# Fitting a helical minibinder to a lipoyl-binding domain-containing protein

A surface built from strands poses a problem of fit. Its nonpolar side chains offer area to bury, but a binder must cover them with rigid helices while accommodating the charges and backbone groups around them. Our target, a lipoyl-binding domain-containing protein from unclassified Deltaproteobacteria, presents such a mixture.

Target sequence: MKHTYHIMGKSPRKIEVEQVGAGPMQSGDFRLTLDGAEERCSATWTANRVKLVIGHRVHDCYVDHVEGSYTVHIDGRRIPVDLLSDSQLRRRNATGADTSDGSPLVTSPMIGKVVEVHVSIGDTVKVGDGLLVIEAMKMENEIVARRSGRIEAIRVEPGDKVEMGKPLIRFAESEG

Starting binder, 64 residues: MSRREMAMGVLMGMAIYYLIRRERAIREGKSEEELERLFEELVELMREFMEEFREEMRREERRQ

Backbone model:
């Protein structure tokens, strides 16, 4: 089994991955080719985590949804990859915490079908974070947080049909 | 494959790419400062990807 991954950015790169040894489900031995050079590794993985043995070292990598955003962990180092544009940051700073959109209820702005839910109950999100995706008129529309807060309830699942104004997600009220 | 799974897969690929480069750099005797630079490049790359990924999804929605 061979997979090719393209790393975009300033210098696009290609990683070719070929499984070269049979293992139990979610484990195996791999040949990795990067820049024409080959490396061997052993891997054990789940949907969001990989444990790699490269060069006689063990590496642990996983991606999770922490506080409503993606965070990458590599050998105990934490990389939050939540992004705010400069305009979103400037708007937040200019308005201050006291002027954020305070509504705890996220409703559907359109008629459609839920394709993905990007958050889980208990997650903390910031303004601009993606919450879920609704397909409408053959377009996927990302619903983003208009306030920061902790997700208290999720009223929809992938595959659900929604009408305009249907409650989708509720933020927790202030902790008392 | 969901968009969440796609994004997670790309981020994981970048992590693997970084680890390969780090292992090579160690074998080549690179300094600790050089190794740290590789990590900083990874962080920047991941953040650029997530910003572009979300923006591209919005653009695709508008073309339809």
């Amino acid at each position: 089994m061979k997979h090719t991954y393209h790393i975009m950015g300033k210098s696009p790169r290609k990683i070719e991955v070929e499984q070269v040894g049979a293992g139990p489900m979610q484990s195996g031995d791999f040949r990795l080719t990067l820049d024409g050079a080959e490396e061997r590794c052993s891997a054990t993985w789940t949907a969001n985590r990989v444990k790699l043995v490269i060069g006689h070292r063990v590496h642990d990598c996983y991606v999770d949804h922490v506080e409503g955003s993606y965070t990458v962990h590599i050998d105990g180092r934490r990389i939050p990859v939540d992004l705010l544009s400069d305009s979103q940051l400037r708007r937040r700073n200019a308005t201050g915490a006291d002027t954020s959109d305070g509504s705890p209820l996220v409703t559907s702005p359109m008629i459609g079908k839920v394709v993905e839910v990007h958050v889980s109950i208990g997650d903390t999100v910031k303004v601009g974070d993606g919450l879920l995706v609704i397909e409408a008129m053959k377009m996927e529309n990302e619903i983003v947080a208009r306030r920061s807060g902790r997700i208290e309830a999720i009223r929809v699942e992938p595959g659900d049909k929604v009408e305009m104004g249907k409650p989708l997600i509720r933020f927790a009220e202030s902790e008392g | 494959m969901s968009r969440r799974e796609m994004a997670m897969g790309v981020l994981m690929g970048m992590a693997i790419y970084y680890l390969i480069r780090r292992e090579r750099a160690i074998r080549e005797g690179k300094s600790e400062e050089e190794l740290e630079r590789l990590f900083e490049e990874l962080v920047e790359l991941m953040r650029e990807f997530m910003e572009e990924f979300r923006e591209e999804m919005r653009r695709e929605e508008r073309r339809q």

The binder has two helices. Helix 1 lays mostly nonpolar side chains across the target's strands, and helix 2 meets an adjoining stretch. All structures and binding outcomes here come from computation, and none is measured. Each round edits the best design so far, called the current lead, and is compared with it.

## Helix 1 and the nonpolar strand surface

Round 1 is M8I. Against the current lead, here the starting design, this variant wins on predicted affinity. Binder Met8 rests on target Asn48, Val63 and Tyr70, and isoleucine keeps the same partners, while binder Met12 gains contact with target Asn48. The branched, less flexible side chain may fill this spot at a smaller cost in conformational freedom. M8I is carried forward.

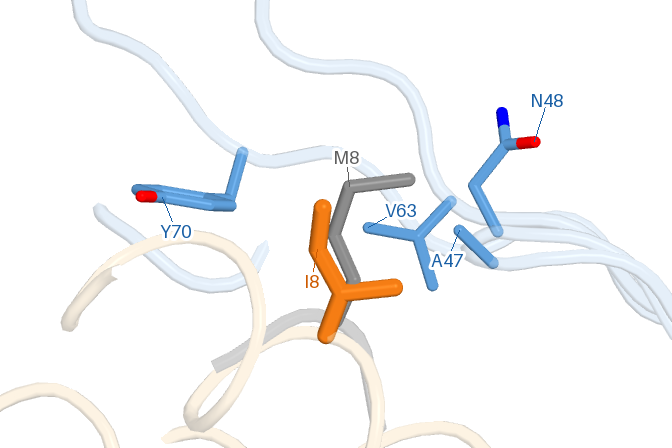
M8I beside target Asn48, Val63 and Tyr70, with the old side chain gray, the new one orange and target residues blue. Dashes in these pictures mark polar contacts in a single prediction; the text counts only contacts that most of the models share.

Round 2 is I16M, and predicted affinity stands below that of the current lead. Binder Ile16 sits against target Val50 and Leu52. Methionine keeps both and reaches target Leu32, but the pose shifts. Despite some new contacts elsewhere, binder Tyr17 leaves target Ile7 and Ile15, and binder Arg24 loses its hydrogen bond to the backbone of target Leu34. The longer side chain seems to gain reach at its neighbors' expense, so Ile16 stays.

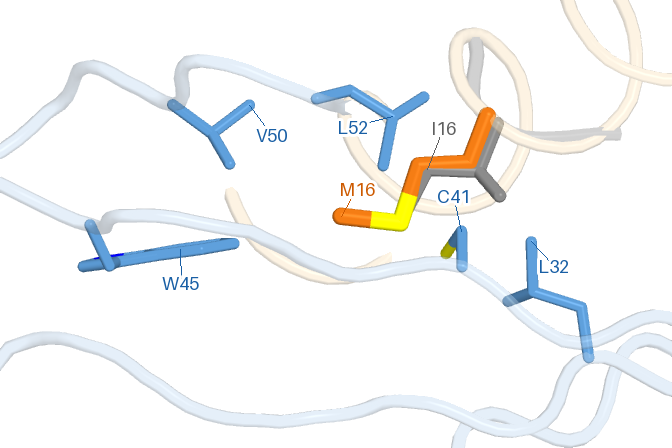
I16M with target Leu32, Val50 and Leu52.

Round 3 is I20V, whose affinity is estimated to be close to that of the current lead. Binder Ile20 touches target Leu32, Leu34 and Glu39. Valine, one carbon smaller, gives up only Leu32, which suggests that this contact contributes little. The lead is unchanged.

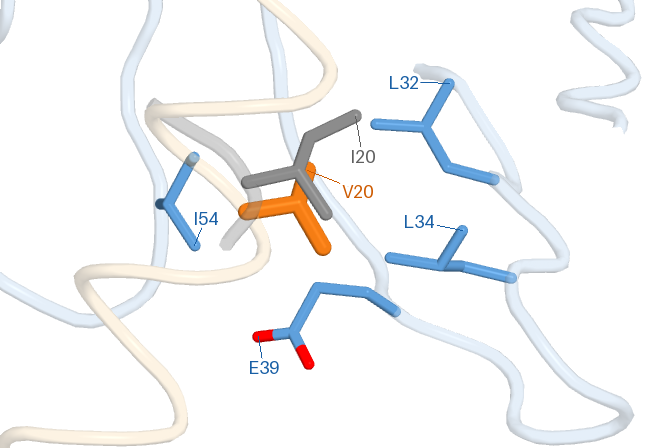
I20V with target Leu32, Leu34 and Glu39.

## The charged rim

Round 4 tests E51D, and the computed verdict is neutral. On helix 2, binder Glu51 forms a salt bridge with target Arg91, whereas the shorter aspartate pairs with target Arg92. With adjacent arginines available, either acid apparently finds a partner. The edit is not kept.

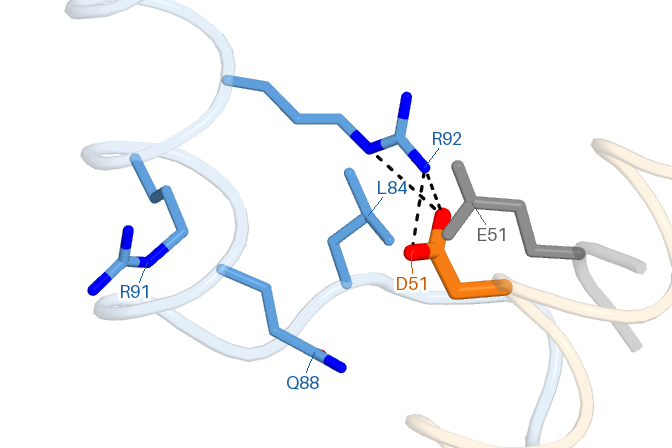
E51D near target Gln88, Arg91 and Arg92.

In round 5, when you put Y17A/E23Y/E56Q into the binder, predicted affinity falls sharply. The variant has no reliable pose, so we can only examine what is removed. Binder Tyr17 spans target Ile7, Arg13, Ile15 and Leu34, an area alanine cannot cover. Binder Glu23 lies against target Ile54, pairs with Arg57 and hydrogen-bonds to His59, while binder Glu56 has no stable partner. Losing the ring at 17 is a plausible cause, but the edits arrive together and cannot be separated. All are dropped.

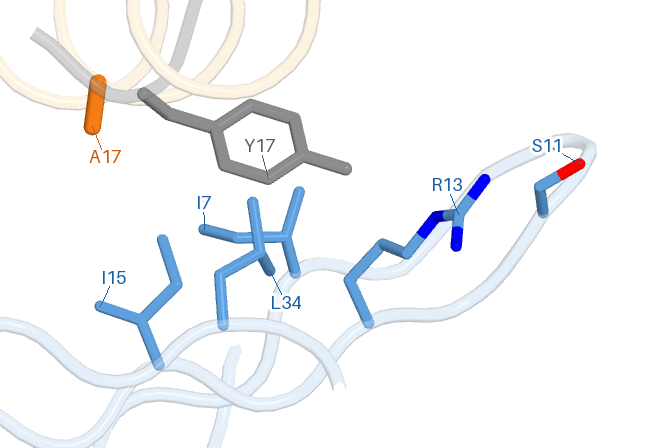
Y17A laid onto the earlier pose, with target Ile7, Arg13, Ile15 and Leu34.

Round 6 is R24Y. With it in place, the target is predicted to be engaged far worse than by the current lead. Binder Arg24 rests on target Leu34, hydrogen-bonds to the backbone of Leu34 and Ala37, and forms a salt bridge with Glu39. A guanidinium group can donate hydrogen bonds in several directions while carrying a positive charge, which tyrosine cannot do. No dependable pose emerges from this single edit, suggesting that Arg24 anchors the helix. It stays.

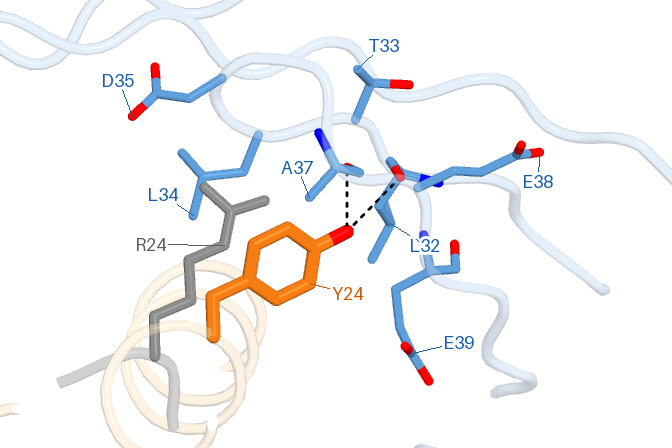
R24Y with target Leu34, Asp35, Ala37 and Glu39.

Round 7 is R24Q/F39L/V43Q. Against the current lead, it loses heavily on predicted affinity and cannot be placed with confidence. Glutamine at 24 can donate hydrogen bonds but lacks arginine's reach and charge. On helix 2, binder Phe39 had covered target Arg77 and Ile79, and binder Val43 had met Ile79, so the other edits make this patch smaller and more polar. The result agrees with round 6, though any of the edits may contribute. None is retained.

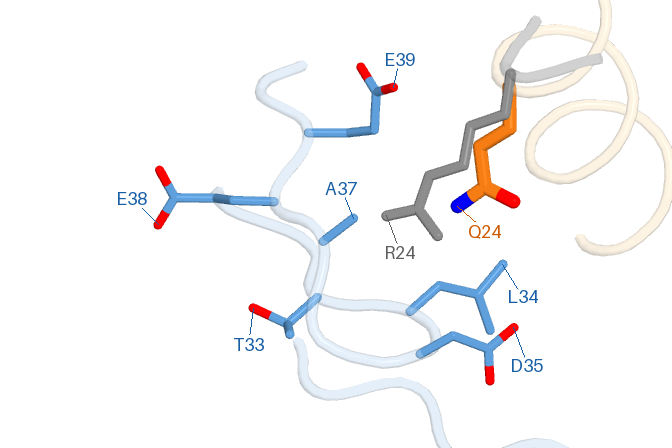
R24Q laid onto the earlier pose, with target Leu34, Ala37 and Glu39.

## Position 12 and the chain ends

Round 8 is M12Y, after which computed affinity stands below that of the current lead. Binder Met12 touches target Asn48 and Arg49. Tyrosine instead reaches target Trp45, Val50, Cys61, Tyr62 and Val63, and hydrogen-bonds to the backbone of Val63. However, the pose moves: binder Arg4 loses target Tyr70, binder Ile8 loses target Asn48, and binder Ile16 loses target Val50. The bulky ring probably displaces the helix, so its own rich contacts are a poor guide to the whole interface. Met12 stays.

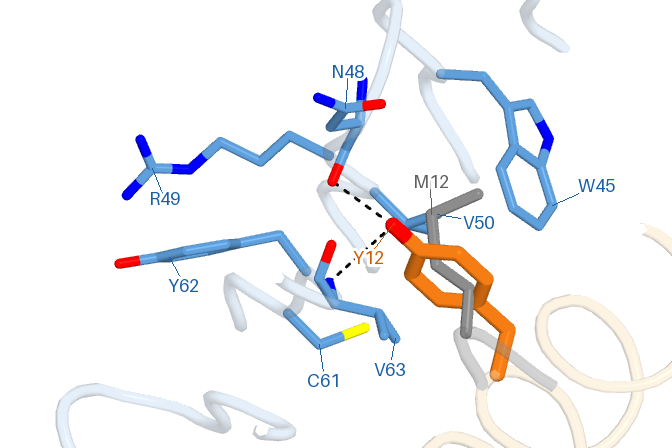
M12Y among target Trp45, Asn48, Val50, Cys61, Tyr62 and Val63.

Round 9 is S2Q, with affinity estimated to be near that of the current lead. Binder position 2 lies in the loop before helix 1, where neither serine nor glutamine holds a lasting target contact. One polar residue presumably serves as well as the other, and the lead stands.

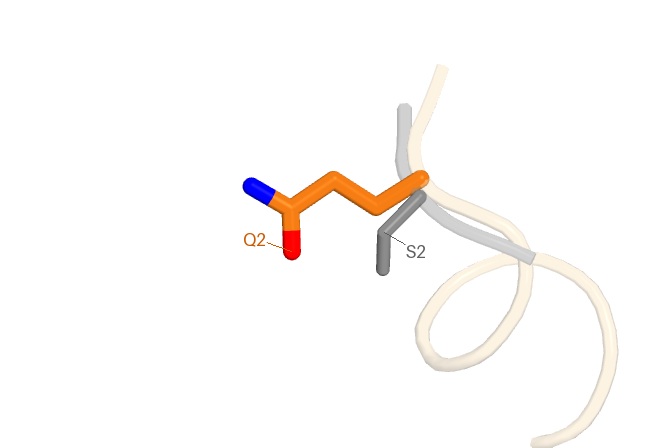
S2Q, with no target residue near enough to be drawn.

Round 10 tests R63E, and the predicted verdict is no real change. This reverses a charge at the far end of helix 2, where neither side chain steadily meets the target. Elsewhere, binder Arg21 moves away from target Arg13 and binder Arg24 loses its packing on target Leu34, with no evident net effect. The edit is set aside.

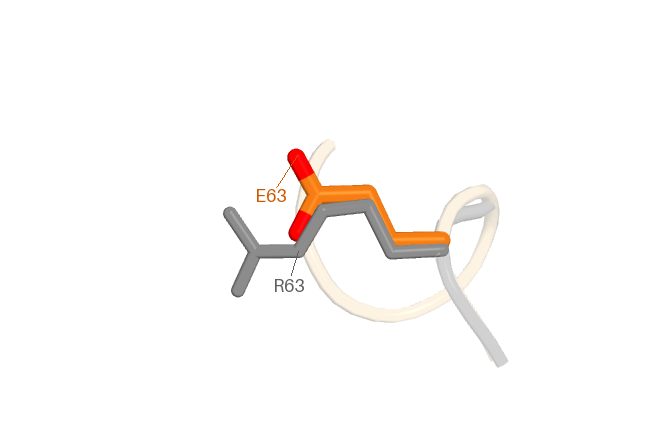
R63E, with no target residue close enough to show.

## The middle of helix 1 and the flank around target Ile7

In round 11, when you put G13L/I20V/E23H into the binder, predicted affinity rises. Binder Gly13 has no steady contact, but leucine reaches target Tyr5, Ile7 and Ile15. Binder Met14 also gains target Ile7, although binder Tyr17 gives up Ile15. Val20 sheds target Leu32 as before. His23 keeps target Ile54 but loses glutamate's salt bridge to Arg57 and hydrogen bond to His59, so those links appear dispensable in this setting.

Leucine is an attractive explanation, since it covers nonpolar surface and favors a helix more than glycine does. Yet only I20V has been tested alone, with a neutral prediction, and the gain belongs to the combination. All three edits enter the lead.

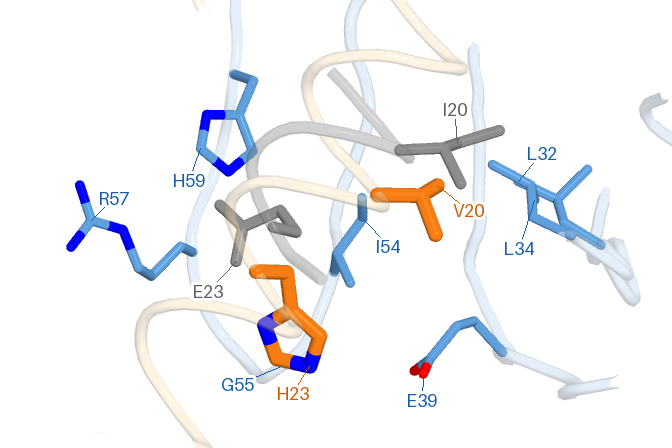
I20V and E23H with target Leu32, Leu34, Glu39, Ile54, Arg57 and His59.

Round 12 is L19V. With it in place, the target is predicted to be engaged about as well as by the current lead. Binder Leu19 touches target Leu52, His59 and Ile74, and valine loses only Ile74. Binder Ala15 and Tyr18 also border that residue, which may explain the tolerance. The lead keeps leucine.

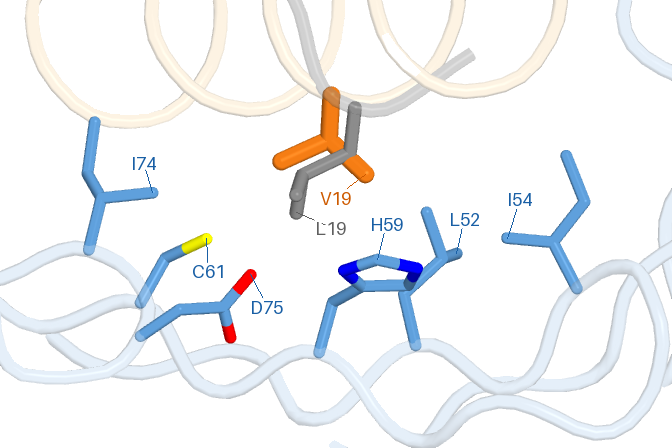
L19V with target Leu52, His59 and Ile74.

Round 13 is L45A, which ties with the current lead on predicted affinity. From helix 2, binder Leu45 touches target Ile7, while alanine makes no stable contact. Binder Leu13 also loses Ile7, and binder Tyr17 loses a hydrogen bond to target Arg13. The contact from position 45 therefore seems peripheral. The edit is not adopted.

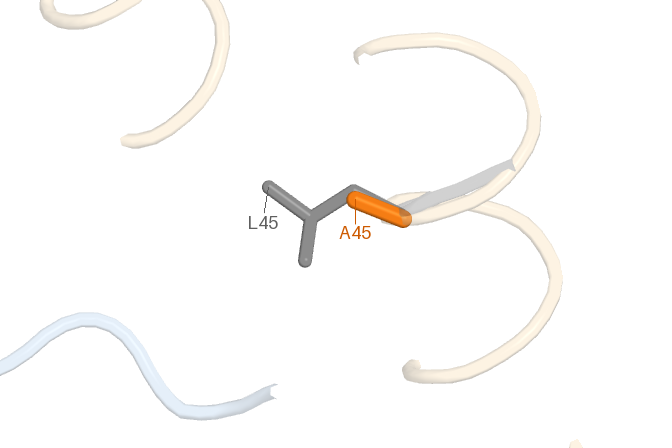
L45A, with no target residue within drawing range.

Round 14 is A15G/R21W/L45Q, and predicted affinity stands far below that of the current lead, with no trustworthy pose. Binder Ala15 fits against target Cys61 and Ile74; glycine removes that methyl group and tends to loosen a helix. Tryptophan adds bulk where binder Arg21 sat near the like charge of target Arg13, and glutamine at 45 puts a polar group where leucine met target Ile7. Round 13 suggests that merely losing Leu45 is not the cause, but no edit is isolated here. All are discarded.

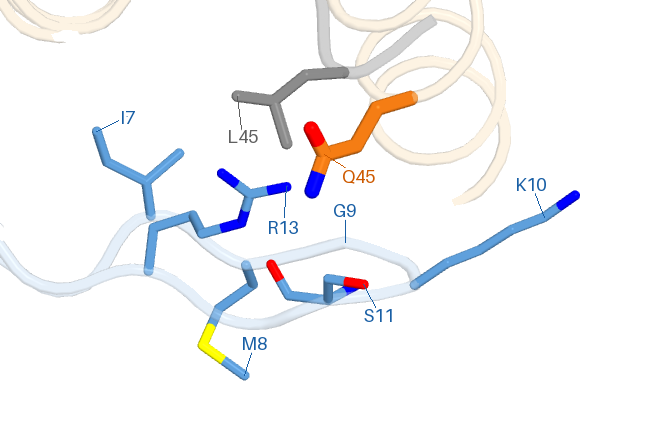
L45Q laid onto the earlier pose, with target Ile7, Met8, Lys10 and Arg13.

## Polar positions at the edge of the site

Round 15 is S2N, whose affinity is estimated to be much like that of the current lead. Binder Ser2 has no steady partner, and asparagine only grazes target Met137. As in round 9, this position seems indifferent to a polar exchange. Serine remains.

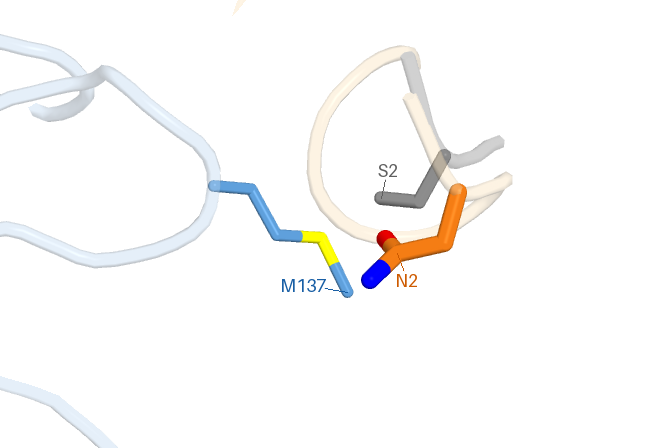
S2N near target Met137.

Round 16 tests R21Q, and the computed verdict is a draw. Glutamine removes the positive charge beside target Arg13 and lightly brushes Arg13 and Leu34. Binder Tyr17 regains target Ile15 but loses its hydrogen bond to Arg13, and binder Leu13 leaves target Ile7. Any repulsion may be weak, or its relief may be offset by these changes. The lead keeps Arg21.

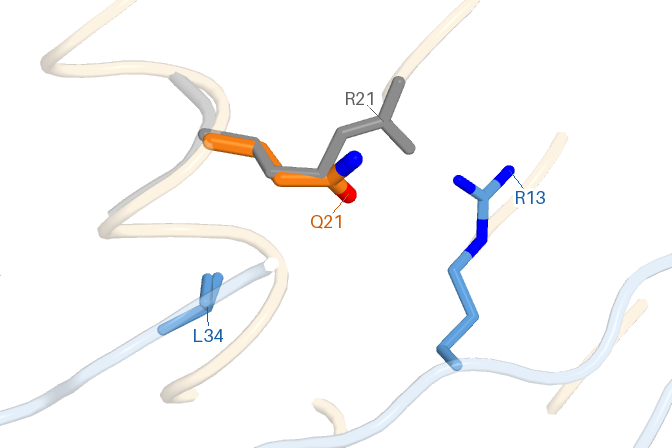
R21Q beside target Arg13 and Leu34.

In round 17, when you put R22Q into the binder, predicted affinity rises. Binder Arg22 has no steady contact, and glutamine just skims target His59. Binder Arg47 gains packing on target Leu83, while binder Leu11 loses target Val81, binder Leu19 loses target Ile74, and binder Tyr17 loses its hydrogen bond to target Arg13. These contacts do not explain the gain, though less positive charge in the region of target Arg57 might help. R22Q is kept.

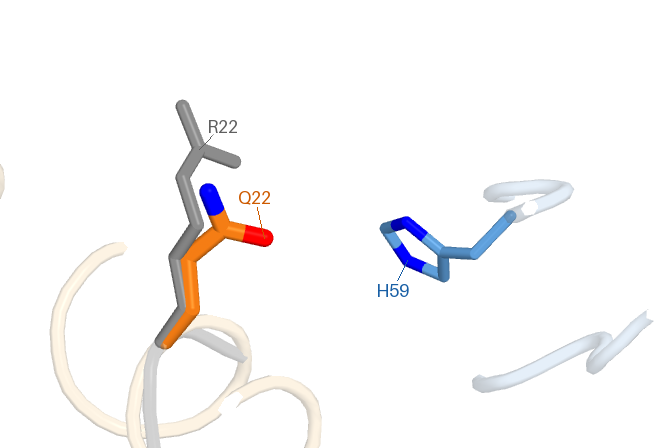
R22Q beside target His59.

## What this target wants from a binder

The best design overall carries M8I/G13L/I20V/R22Q/E23H, and its predicted binding is far better than that of the starting design, with a confidently modelled interface.

Final sequence: MSRREMAIGVLMLMAIYYLVRQHRAIREGKSEEELERLFEELVELMREFMEEFREEMRREERRQ

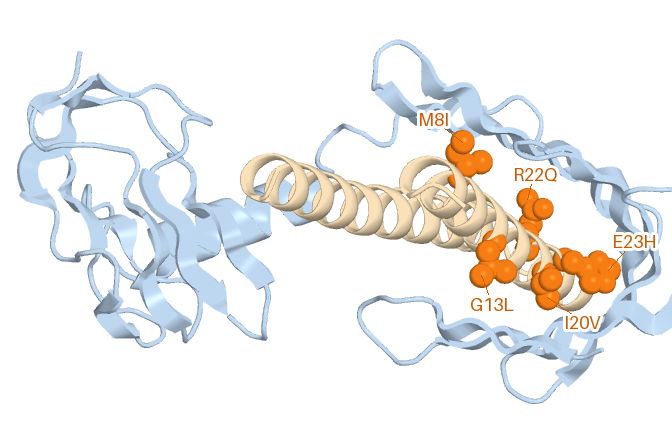
The final complex, with the target pale blue, the binder pale orange and the side chains that differ from the start as orange spheres.

The predictions favor a well-fitted nonpolar face on helix 1. They prefer isoleucine to methionine at binder position 8, against target Val63 and Tyr70, and at 16, against target Leu52. At 12, they prefer flexible methionine to tyrosine. The best design also sets Leu13 on target Tyr5, Ile7 and Ile15, Ala15 on target Cys61 and Ile74, and Tyr17 on target Ile7, Arg13 and Leu34, although these were only changed alongside other edits. On helix 2, binder Phe39, Val43, Met46 and Met50 cover the patch formed by target Tyr70, Val72, Ile79 and Val81; their individual worth is untested.

At the rim, the clearest predicted preference is arginine at binder position 24, which serves the backbone of target Leu34 and Ala37 and the acids Asp35 and Glu39. Glutamine is favored over arginine at 22, and either acid suits 51. Positions 19 and 20 accept valine and 45 accepts alanine, while 2, 21 and 63 tolerate the polar exchanges tried.

The predictions argue against replacing Arg24, against longer or bulkier side chains at 12 and 16 that shift the pose, and against combinations that strip nonpolar contacts from the strands.